The target is a HIT domain-containing protein.

Target sequence: MRSPGCPLCESAGGELVATGAHFRLIRADEAGFPAFYRLVWGDHVAEFSDLAADERQHCMEAVAAAERLVREHLSPDKVNLAALGNQVPHLHWHLIARFRWDSHFPSPVWAAAQRPAPADKLAALQARLPALDQALRQRLAF

Starting minibinder sequence: QPKKVYTPAQIAEFKKQKKVFTRYLRQQIKESKSSVEKAQLQALLNIALKAKNPREIRATGIYQ

Predicted complex (target, then binder):
């Protein structure tokens, strides 16, 4: 189901990384957070509990598979998972690699920055993204 | 933060997203019955209209 005028129905919402049977994975362009992904559900539903049980399981298996690859490729200190959607309610899960050196740690990325992130670490992280994105593309084709 | 250089394809996709999002915000303003909400939505629309790249539209919280 699509909702006319919804930005996530009418456009990818970011850089397309992977397409599954019922979702897509995009990467956000967020300064200071090179490995910031969104798993966007294909149909326009607002709440996670609006999904049927098999759809909820499919969605969370995709989130878990993406999280494992982020961990394997980037060795982050933590991965943050969240579904918010106050502005655009179309269901999407944030997957964000977090490092103790990032600009916001231990706060959420939407809080105030606490420090500048080192440019060399950001560049090193950016360099790993092509291999990670390729692995995500292959793994999430389900 | 290093200044990001965008490819022509990335800019083209950004322009599509911006058009869709600004249309969405105008509709939300039209449908709102709250002057406070209308003012908040108008402020977001102004940011989106001035955005020249994906990072500049981020301040709207479009995909939070």
């Amino acid at each position: 189901m699509r909702s006319p005028g919804c930005p996530l129905c009418e456009s990818a919402g970011g850089e397309l990384v992977a397409t599954g049977a019922h979702f897509r994975l995009i990467r956000a362009d967020e300064a200071g957070f090179p490995a910031f992904y969104r798993l966007v559900w294909g149909d326009h539903v607002a709440e996670f509990s609006d999904l049927a049980a098999d759809e909820r399981q499919h969605c969370m298996e995709a989130v878990a598979a993406a999280e494992r690859l982020v961990r394997e490729h980037l060795s982050p200190d933590k991965v943050n998972l969240a579904a918010l959607g106050n502005q655009v309610p179309h269901l999407h899960w944030h997957l964000i690699a977090r490092f103790r050196w990032d600009s916001h740690f231990p706060s959420p990325v939407w809080a105030a920055a606490q420090r500048p992130a080192p440019a060399d670490k950001l560049a090193a992280l950016q360099a790993r993204l092509p291999a990670l994105d390729q692995a995500l593309r292959q793994r999430l084709a389900f | 933060q290093p200044k990001k250089v965008y490819t022509p394809a990335q800019i083209a996709e950004f322009k599509k997203q911006k058009k869709v999002f600004t249309r969405y915000l105008r509709q939300q303003i039209k449908e709102s019955k709250s002057s406070v909400e209308k003012a908040q939505l108008q402020a977001l629309l102004n940011i989106a209209l001035k955005a020249k790249n994906p990072r500049e539209i981020r301040a709207t919280g479009i995909y939070q």

All structures and binding changes here are computed predictions, not lab measurements.

Problem: The starting binder is the first reference, the design to beat. Its Q1, in the opening loop, rests on target A31 and hydrogen-bonds to the backbone of G32. Does Q1Y strengthen predicted binding?

Solution: No, it stays about the same, and the reference stands. The tyrosine lies against target A31, G32, A117 and L122, but the hydrogen bond is gone. Broader packing may simply offset that loss.

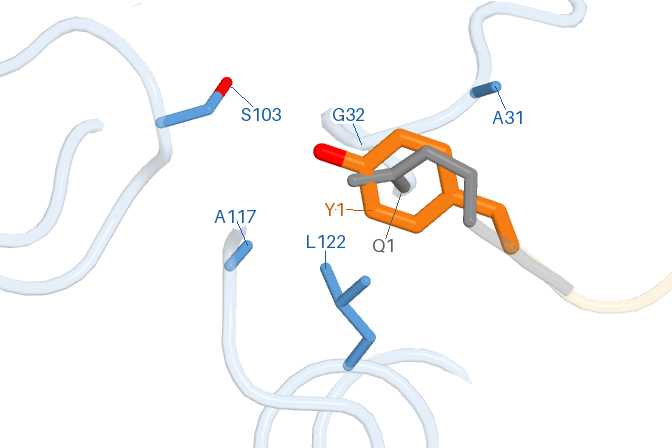
Q1Y near target A31, G32, A117 and L122, with the old side chain in gray, the new one in orange and target residues in blue. Only one of the repeated predictions is pictured each time, with dashes for its possible hydrogen bonds; the text goes by what most predictions agree on, which may be fewer bonds.

Problem: Binder Y24, in helix 1, leans on target P7 and hydrogen-bonds to the backbone of Q87. In the binder's tail, G61 and I62 graze target Q87, and I62 also V88. Is the Y24I, G61Y, I62L variant predicted to outperform the reference?

Solution: No, it underperforms. Its position on the target is uncertain, so no new contacts can be trusted. Losing the tyrosine's hydrogen bond is one possible cause, but the three mutations cannot be separated.

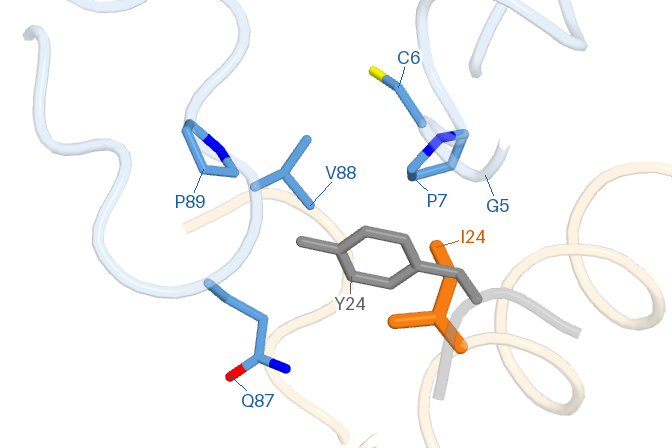
Y24I beside target P7, Q87 and V88.

Problem: In helix 1, binder V20 touches target P7 and E10, and F21 meets target P7, Q87 and V88. Binder T60, in helix 3, only skims target Q87. V20H, F21Y and T60K: keep or toss?

Solution: Either. Predicted binding is unaffected, so the reference stays. H20 retains the valine's partners and Y21 hydrogen-bonds to target Q87. K60 reaches target E30, F36, H104, V109 and W110, while binder R58 loses its salt bridge to E30. The gains and losses may cancel.

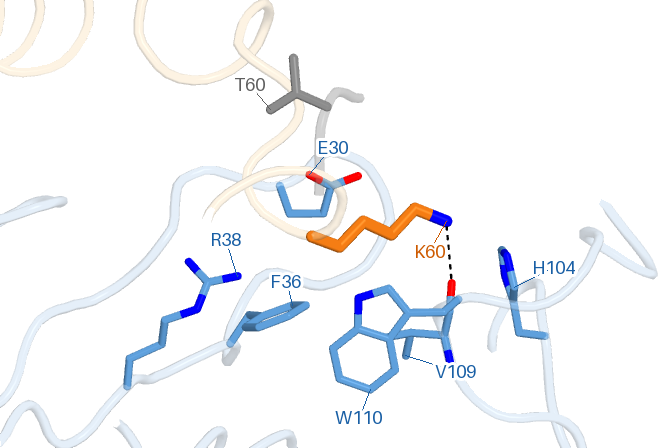
T60K among target E30, F36, H104, V109 and W110, with the old binder laid onto the new pose.

Problem: This step changes only binder Y24, the partner of target P7 and the Q87 backbone. Does Y24R strengthen predicted binding?

Solution: No, it gets weaker, and the binder has no reliable placement. Arginine can donate hydrogen bonds, but its flexible, charged chain is probably a poor substitute for a flat ring against proline.

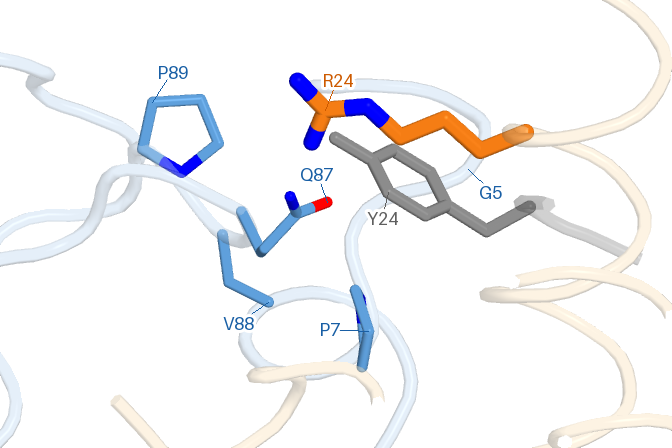
Y24R with target P7, Q87 and V88.

Problem: In the binder's tail, Y63 nestles among target P7, L8, G13, R38 and V88, its backbone hydrogen-bonding to R38 and H92. Binder Q1 meets target A31 and G32, and L25, in helix 1, brushes target Q87. Is the Q1S, L25H, Y63Q variant expected to outperform the reference?

Solution: No, it underperforms badly, leaving no dependable picture of the complex. Removing the well-surrounded ring of Y63 is the leading suspect, though the other mutations may contribute.

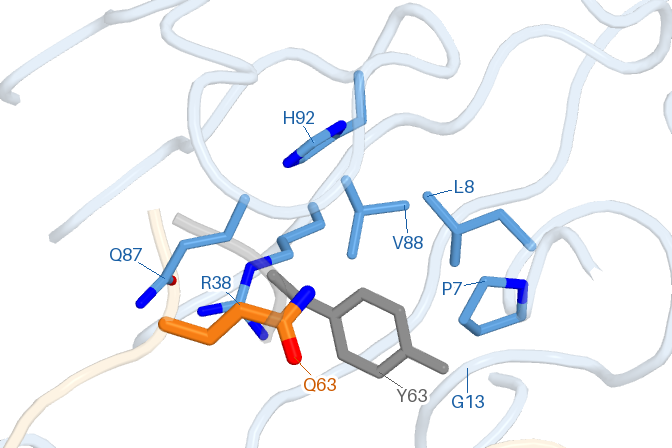
Y63Q amid target P7, L8, G13, R38, V88 and H92.

Problem: Binder K4, in the opening loop, lies against target D29. In helix 1, Q10 has no lasting partner, while Y24 links target P7 and Q87. K4Y, Q10H and Y24Q: keep or toss?

Solution: Toss; predicted binding worsens sharply. The new arrangement is too uncertain to read. The result fits a need for tyrosine at position 24, without isolating it.

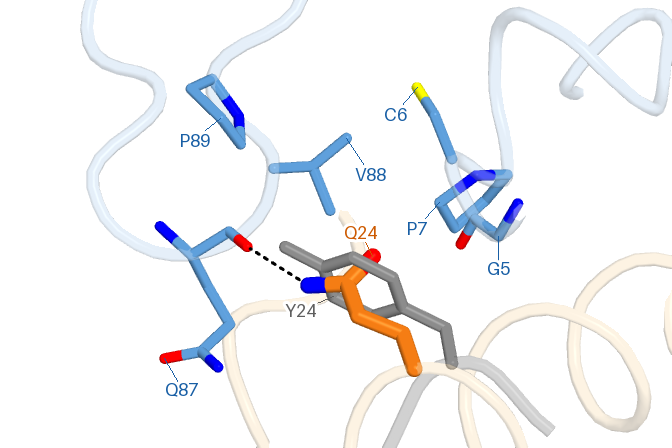
Y24Q next to target P7, Q87 and V88.

Problem: Binder K4 touches target D29, F21 covers target P7, Q87 and V88, and I62 just reaches the last two. Do K4R, F21M and I62Y strengthen predicted binding?

Solution: No, it stays about the same, and none is carried forward. R4 forms a salt bridge with target D29. M21 makes no lasting contact, while Y62 settles on target P7 and V88, so one ring may be standing in for another.

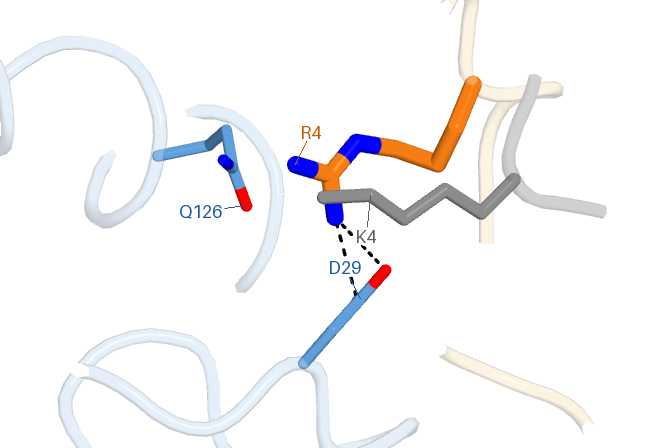
K4R with target D29 and Q126.

Problem: Binder P2 sits in the opening loop, with no consistent hold on the target. Does the P2L variant outperform the reference in predicted binding?

Solution: No, they perform alike, and proline stays. Leucine finds no steady partner either, which suggests that this side chain contributes little to the interface.

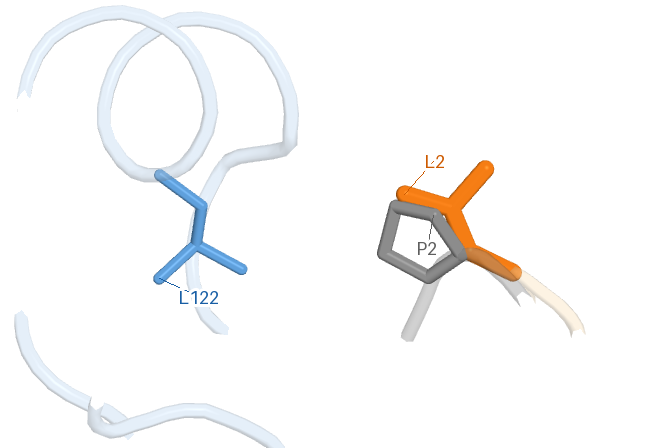
P2L shown with target L122.

Problem: Binder R58, in helix 3, presses against target E30 and forms a salt bridge with it. R58N: keep or toss?

Solution: Keep; predicted binding improves, and this becomes the reference. The asparagine tucks against target D29 and hydrogen-bonds to its backbone. Elsewhere, binder Q10 gains a hydrogen bond to target E15, and binder Y24 and I62 close onto target V88. A shorter side chain may let the whole binder seat better, outweighing the salt bridge.

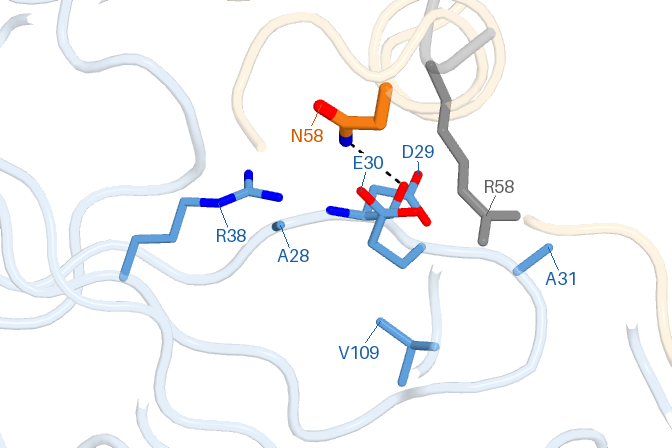
R58N beside target D29, E30 and R38.

Problem: Binder R55, in helix 3, lies along target D29 and A31 and pairs its charge with D29. Binder V20 touches target P7 and E10, and I62 now rests on target Q87 and V88. Do V20L, R55M and I62T strengthen predicted binding?

Solution: No, it gets far weaker, and the binder cannot be placed with confidence. Methionine cannot form the salt bridge, and threonine offers target V88 less nonpolar surface. Either could matter, as could the larger leucine.

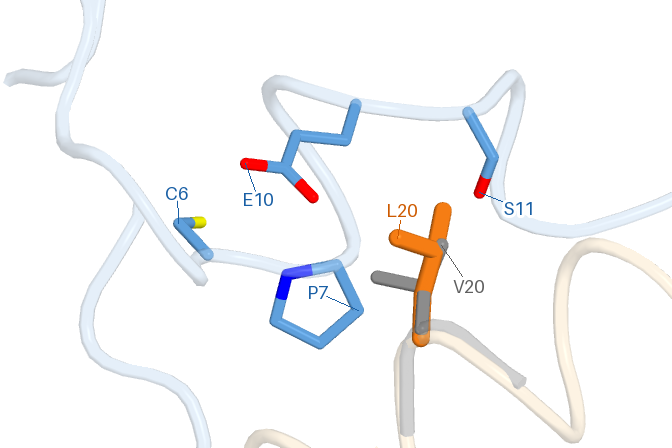
V20L near target P7, E10 and S11.

Problem: Along binder helix 1, E13 skims the target loop from S11 to G14, K16 touches target S11, and V20 meets target P7 and E10. Is the E13W, K16M, V20I variant predicted to outperform the reference?

Solution: No, they perform alike, so the reference holds. W13 rests on target G14, M16 eases away from S11, and I20 keeps the valine's partners. Binder Q17 gains a hydrogen bond to target S11, but binder Y6 and Q10 lose theirs to target D29 and E15. It looks like an even trade.

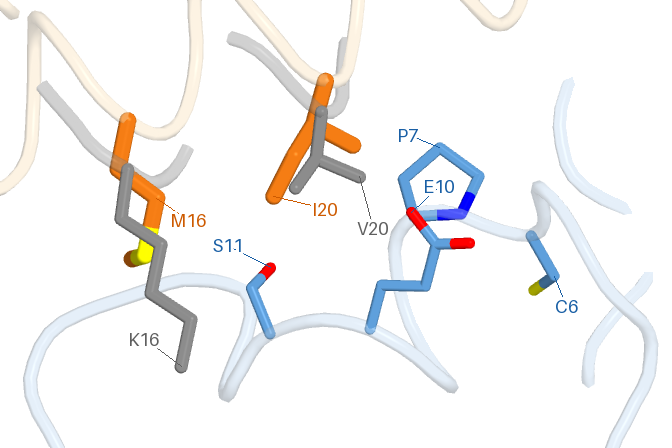
V20I and K16M alongside target P7, E10 and S11.

Problem: Binder L44, in helix 2, makes only glancing contact with target Q87. L44R: keep or toss?

Solution: Keep; predicted binding improves, and R44 joins N58 in the reference. Arginine also only grazes Q87, so its own contacts do not explain the gain. Hydrogen bonds appear elsewhere, from binder K16 to the backbone of target E10 and from the backbone of binder Y63 to target H94, hinting at an indirect effect.

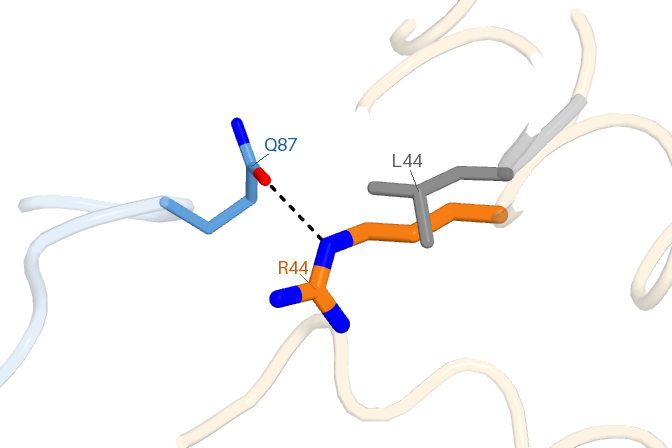
L44R with target Q87.

Problem: Binder K4 now just brushes target D29 and Q126. Binder R55 holds its salt bridge to target D29, and N58 hydrogen-bonds to both the D29 backbone and target E30. Do K4R, R55N and N58P strengthen predicted binding?

Solution: No, it gets much weaker. R4 picks up a salt bridge to D29, but N55 and P58 hardly reach the target. Proline has no hydrogen-bond donor and may distort helix 3. New bonds from the backbone of binder A59 to target E30 and R38 apparently cannot compensate.

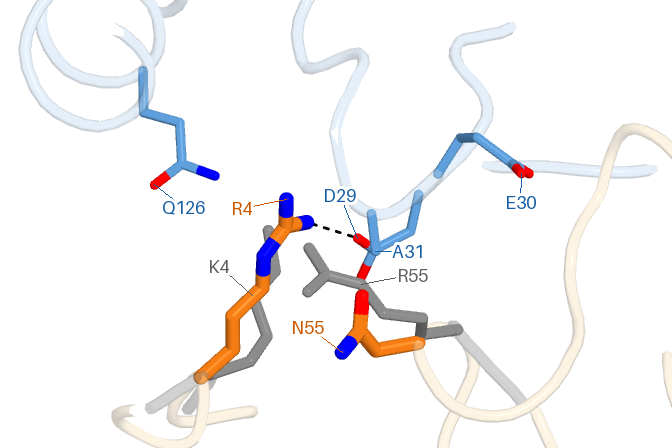
R55N and K4R around target D29, E30, A31 and Q126.

Problem: Binder K16 hydrogen-bonds to the backbone of target E10 and touches S11, while binder V20 sits on target P7 and E10. Binder K4 skims target D29 and Q126. Is the K4I, K16D, V20K variant expected to outperform the reference?

Solution: No, it falls far short. I4 has no stable partner, D16 loses the hydrogen bond, and K20 bonds to the E10 backbone but leaves P7. Lost nonpolar packing and an added negative charge near the acidic E10 are both plausible causes.

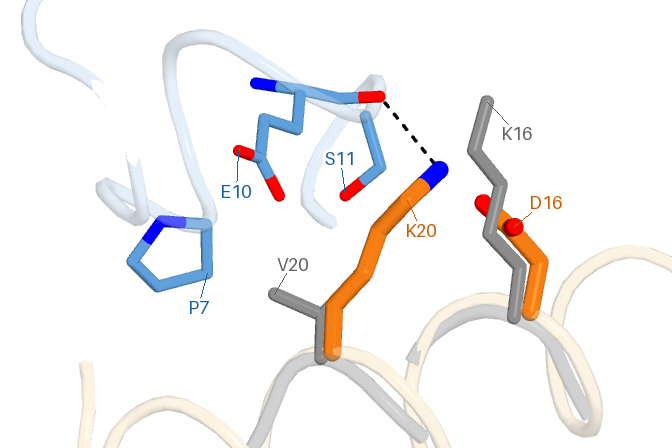
V20K and K16D near target P7, E10 and S11.

Problem: Binder Y24 now lies on target P7 and V88 and still hydrogen-bonds to the Q87 backbone. Y24L: keep or toss?

Solution: Toss; predicted binding worsens greatly. Leucine makes only faint contact with target G5, Q87 and V88, giving up both P7 and the hydrogen bond. Hydrophobicity alone seems insufficient here. Taken with Y24R, this suggests that the site favors tyrosine's combination of reach, ring and hydroxyl.

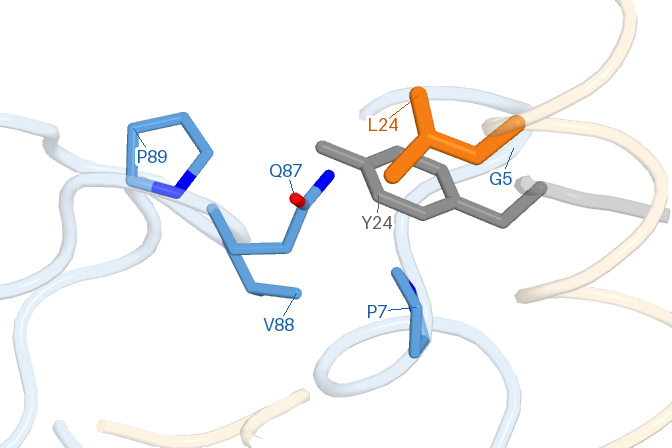
Y24L among target G5, P7, Q87 and V88.

Problem: Binder Q10, in helix 1, hydrogen-bonds to E15 on a target strand. Does Q10F strengthen predicted binding?

Solution: No, it gets far weaker. Phenylalanine has no donor for the glutamate and finds no other steady contact. Binder Y6 and K16 also lose their hydrogen bonds to target D29 and E10, so the glutamine may help hold this part of the binder in place.

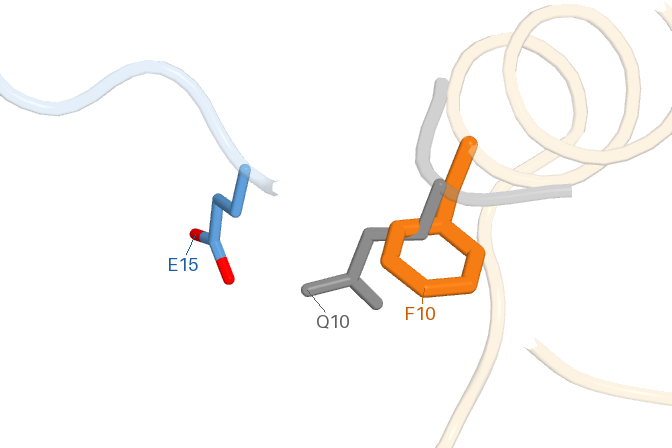
Q10F with target E15.

Problem: Binder F21 now rests on target P7 alone, R44 grazes target Q87, and N58 bonds to target D29 and E30. Is the F21E, R44L, N58S variant predicted to outperform the reference?

Solution: Yes, it does, and it becomes the reference. S58 keeps a hydrogen bond to E30, which binder R55 now touches too, while E21 and L44 scarcely meet the target. The contacts offer no clear explanation, and no single mutation can take the credit. Undoing L44R within a winning set does show that this arginine is not essential.

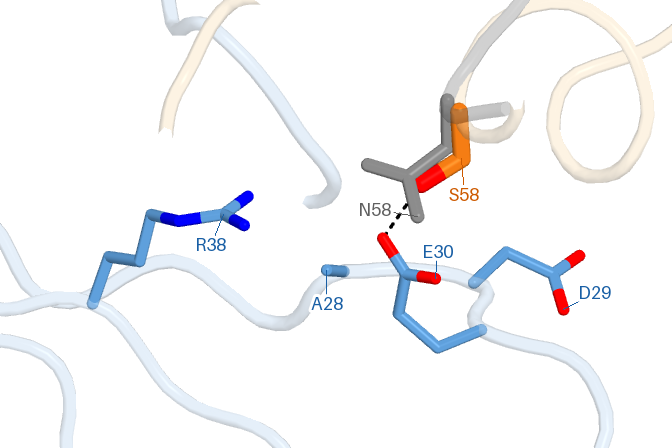
N58S beside target A28, D29, E30 and R38.

Problem: Binder E21 and L44 lightly brush target P7 and Q87, respectively, and S58 hydrogen-bonds to target E30. E21Q, L44V and S58N: keep or toss?

Solution: Keep; predicted binding improves, and all three are carried forward. N58 bonds to E30 and regains its packing and backbone hydrogen bond at target D29. Q21 and V44 have no lasting contacts, while binder Q17 and V20 engage target S11. The restored hold on D29 may help, but it cannot be the whole story, since an earlier reference also has N58.

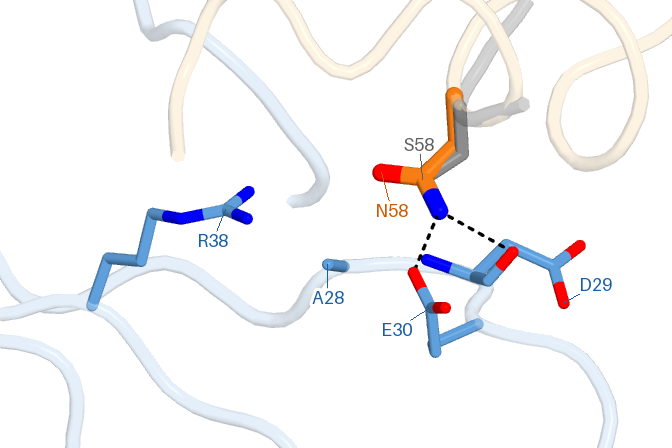
S58N beside target A28, D29, E30 and R38.

This last variant is the best of the series, with predicted binding far better than the start and a confidently modelled interface. Its net mutations are F21Q, L44V and R58N.

Final sequence: QPKKVYTPAQIAEFKKQKKVQTRYLRQQIKESKSSVEKAQLQAVLNIALKAKNPREINATGIYQ

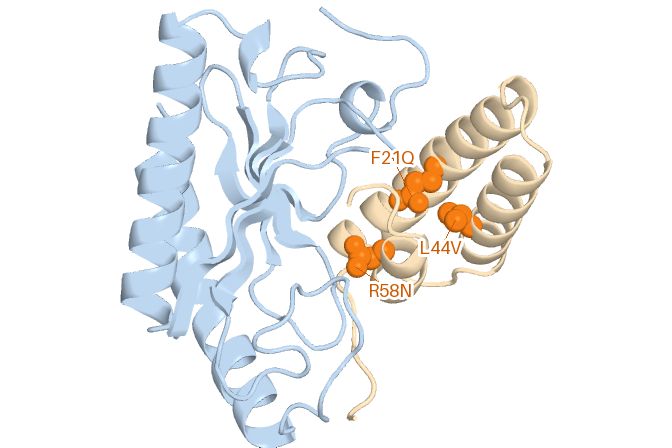
The whole final complex, with the target in pale blue, the binder in pale orange and the side chains that differ from the start as orange spheres.

What does this target want from a binder? The predictions favor tyrosines at binder positions 24 and 63, covering target P7 and V88. The evidence is firmest for Y24, which also bonds to the backbone of target Q87; Y63 is changed only alongside other residues. Compact nonpolar side chains, V20 and I62, flank this patch, and the backbone of the binder's tail bonds to target R38, G85, H92 and H94.

Around that core, the predictions favor hydrogen-bond donors and positive charges facing the target's acids: binder Q10 for E15, R23 (never varied) for E10, and K4, Y6 and R55 for D29. Position 58 does well with a short polar side chain, with asparagine reaching both target D29 and E30. Positions 21 and 44 need no direct contact, and the mutations tried at 1 and 2 make little difference.

The clearest things to avoid, by these predictions, are replacing Y24 and putting a nonpolar ring at position 10. Combined mutations also argue, less directly, against removing the ring at 63 or the charge at 55, and against proline at 58, aspartate at 16 or lysine at 20.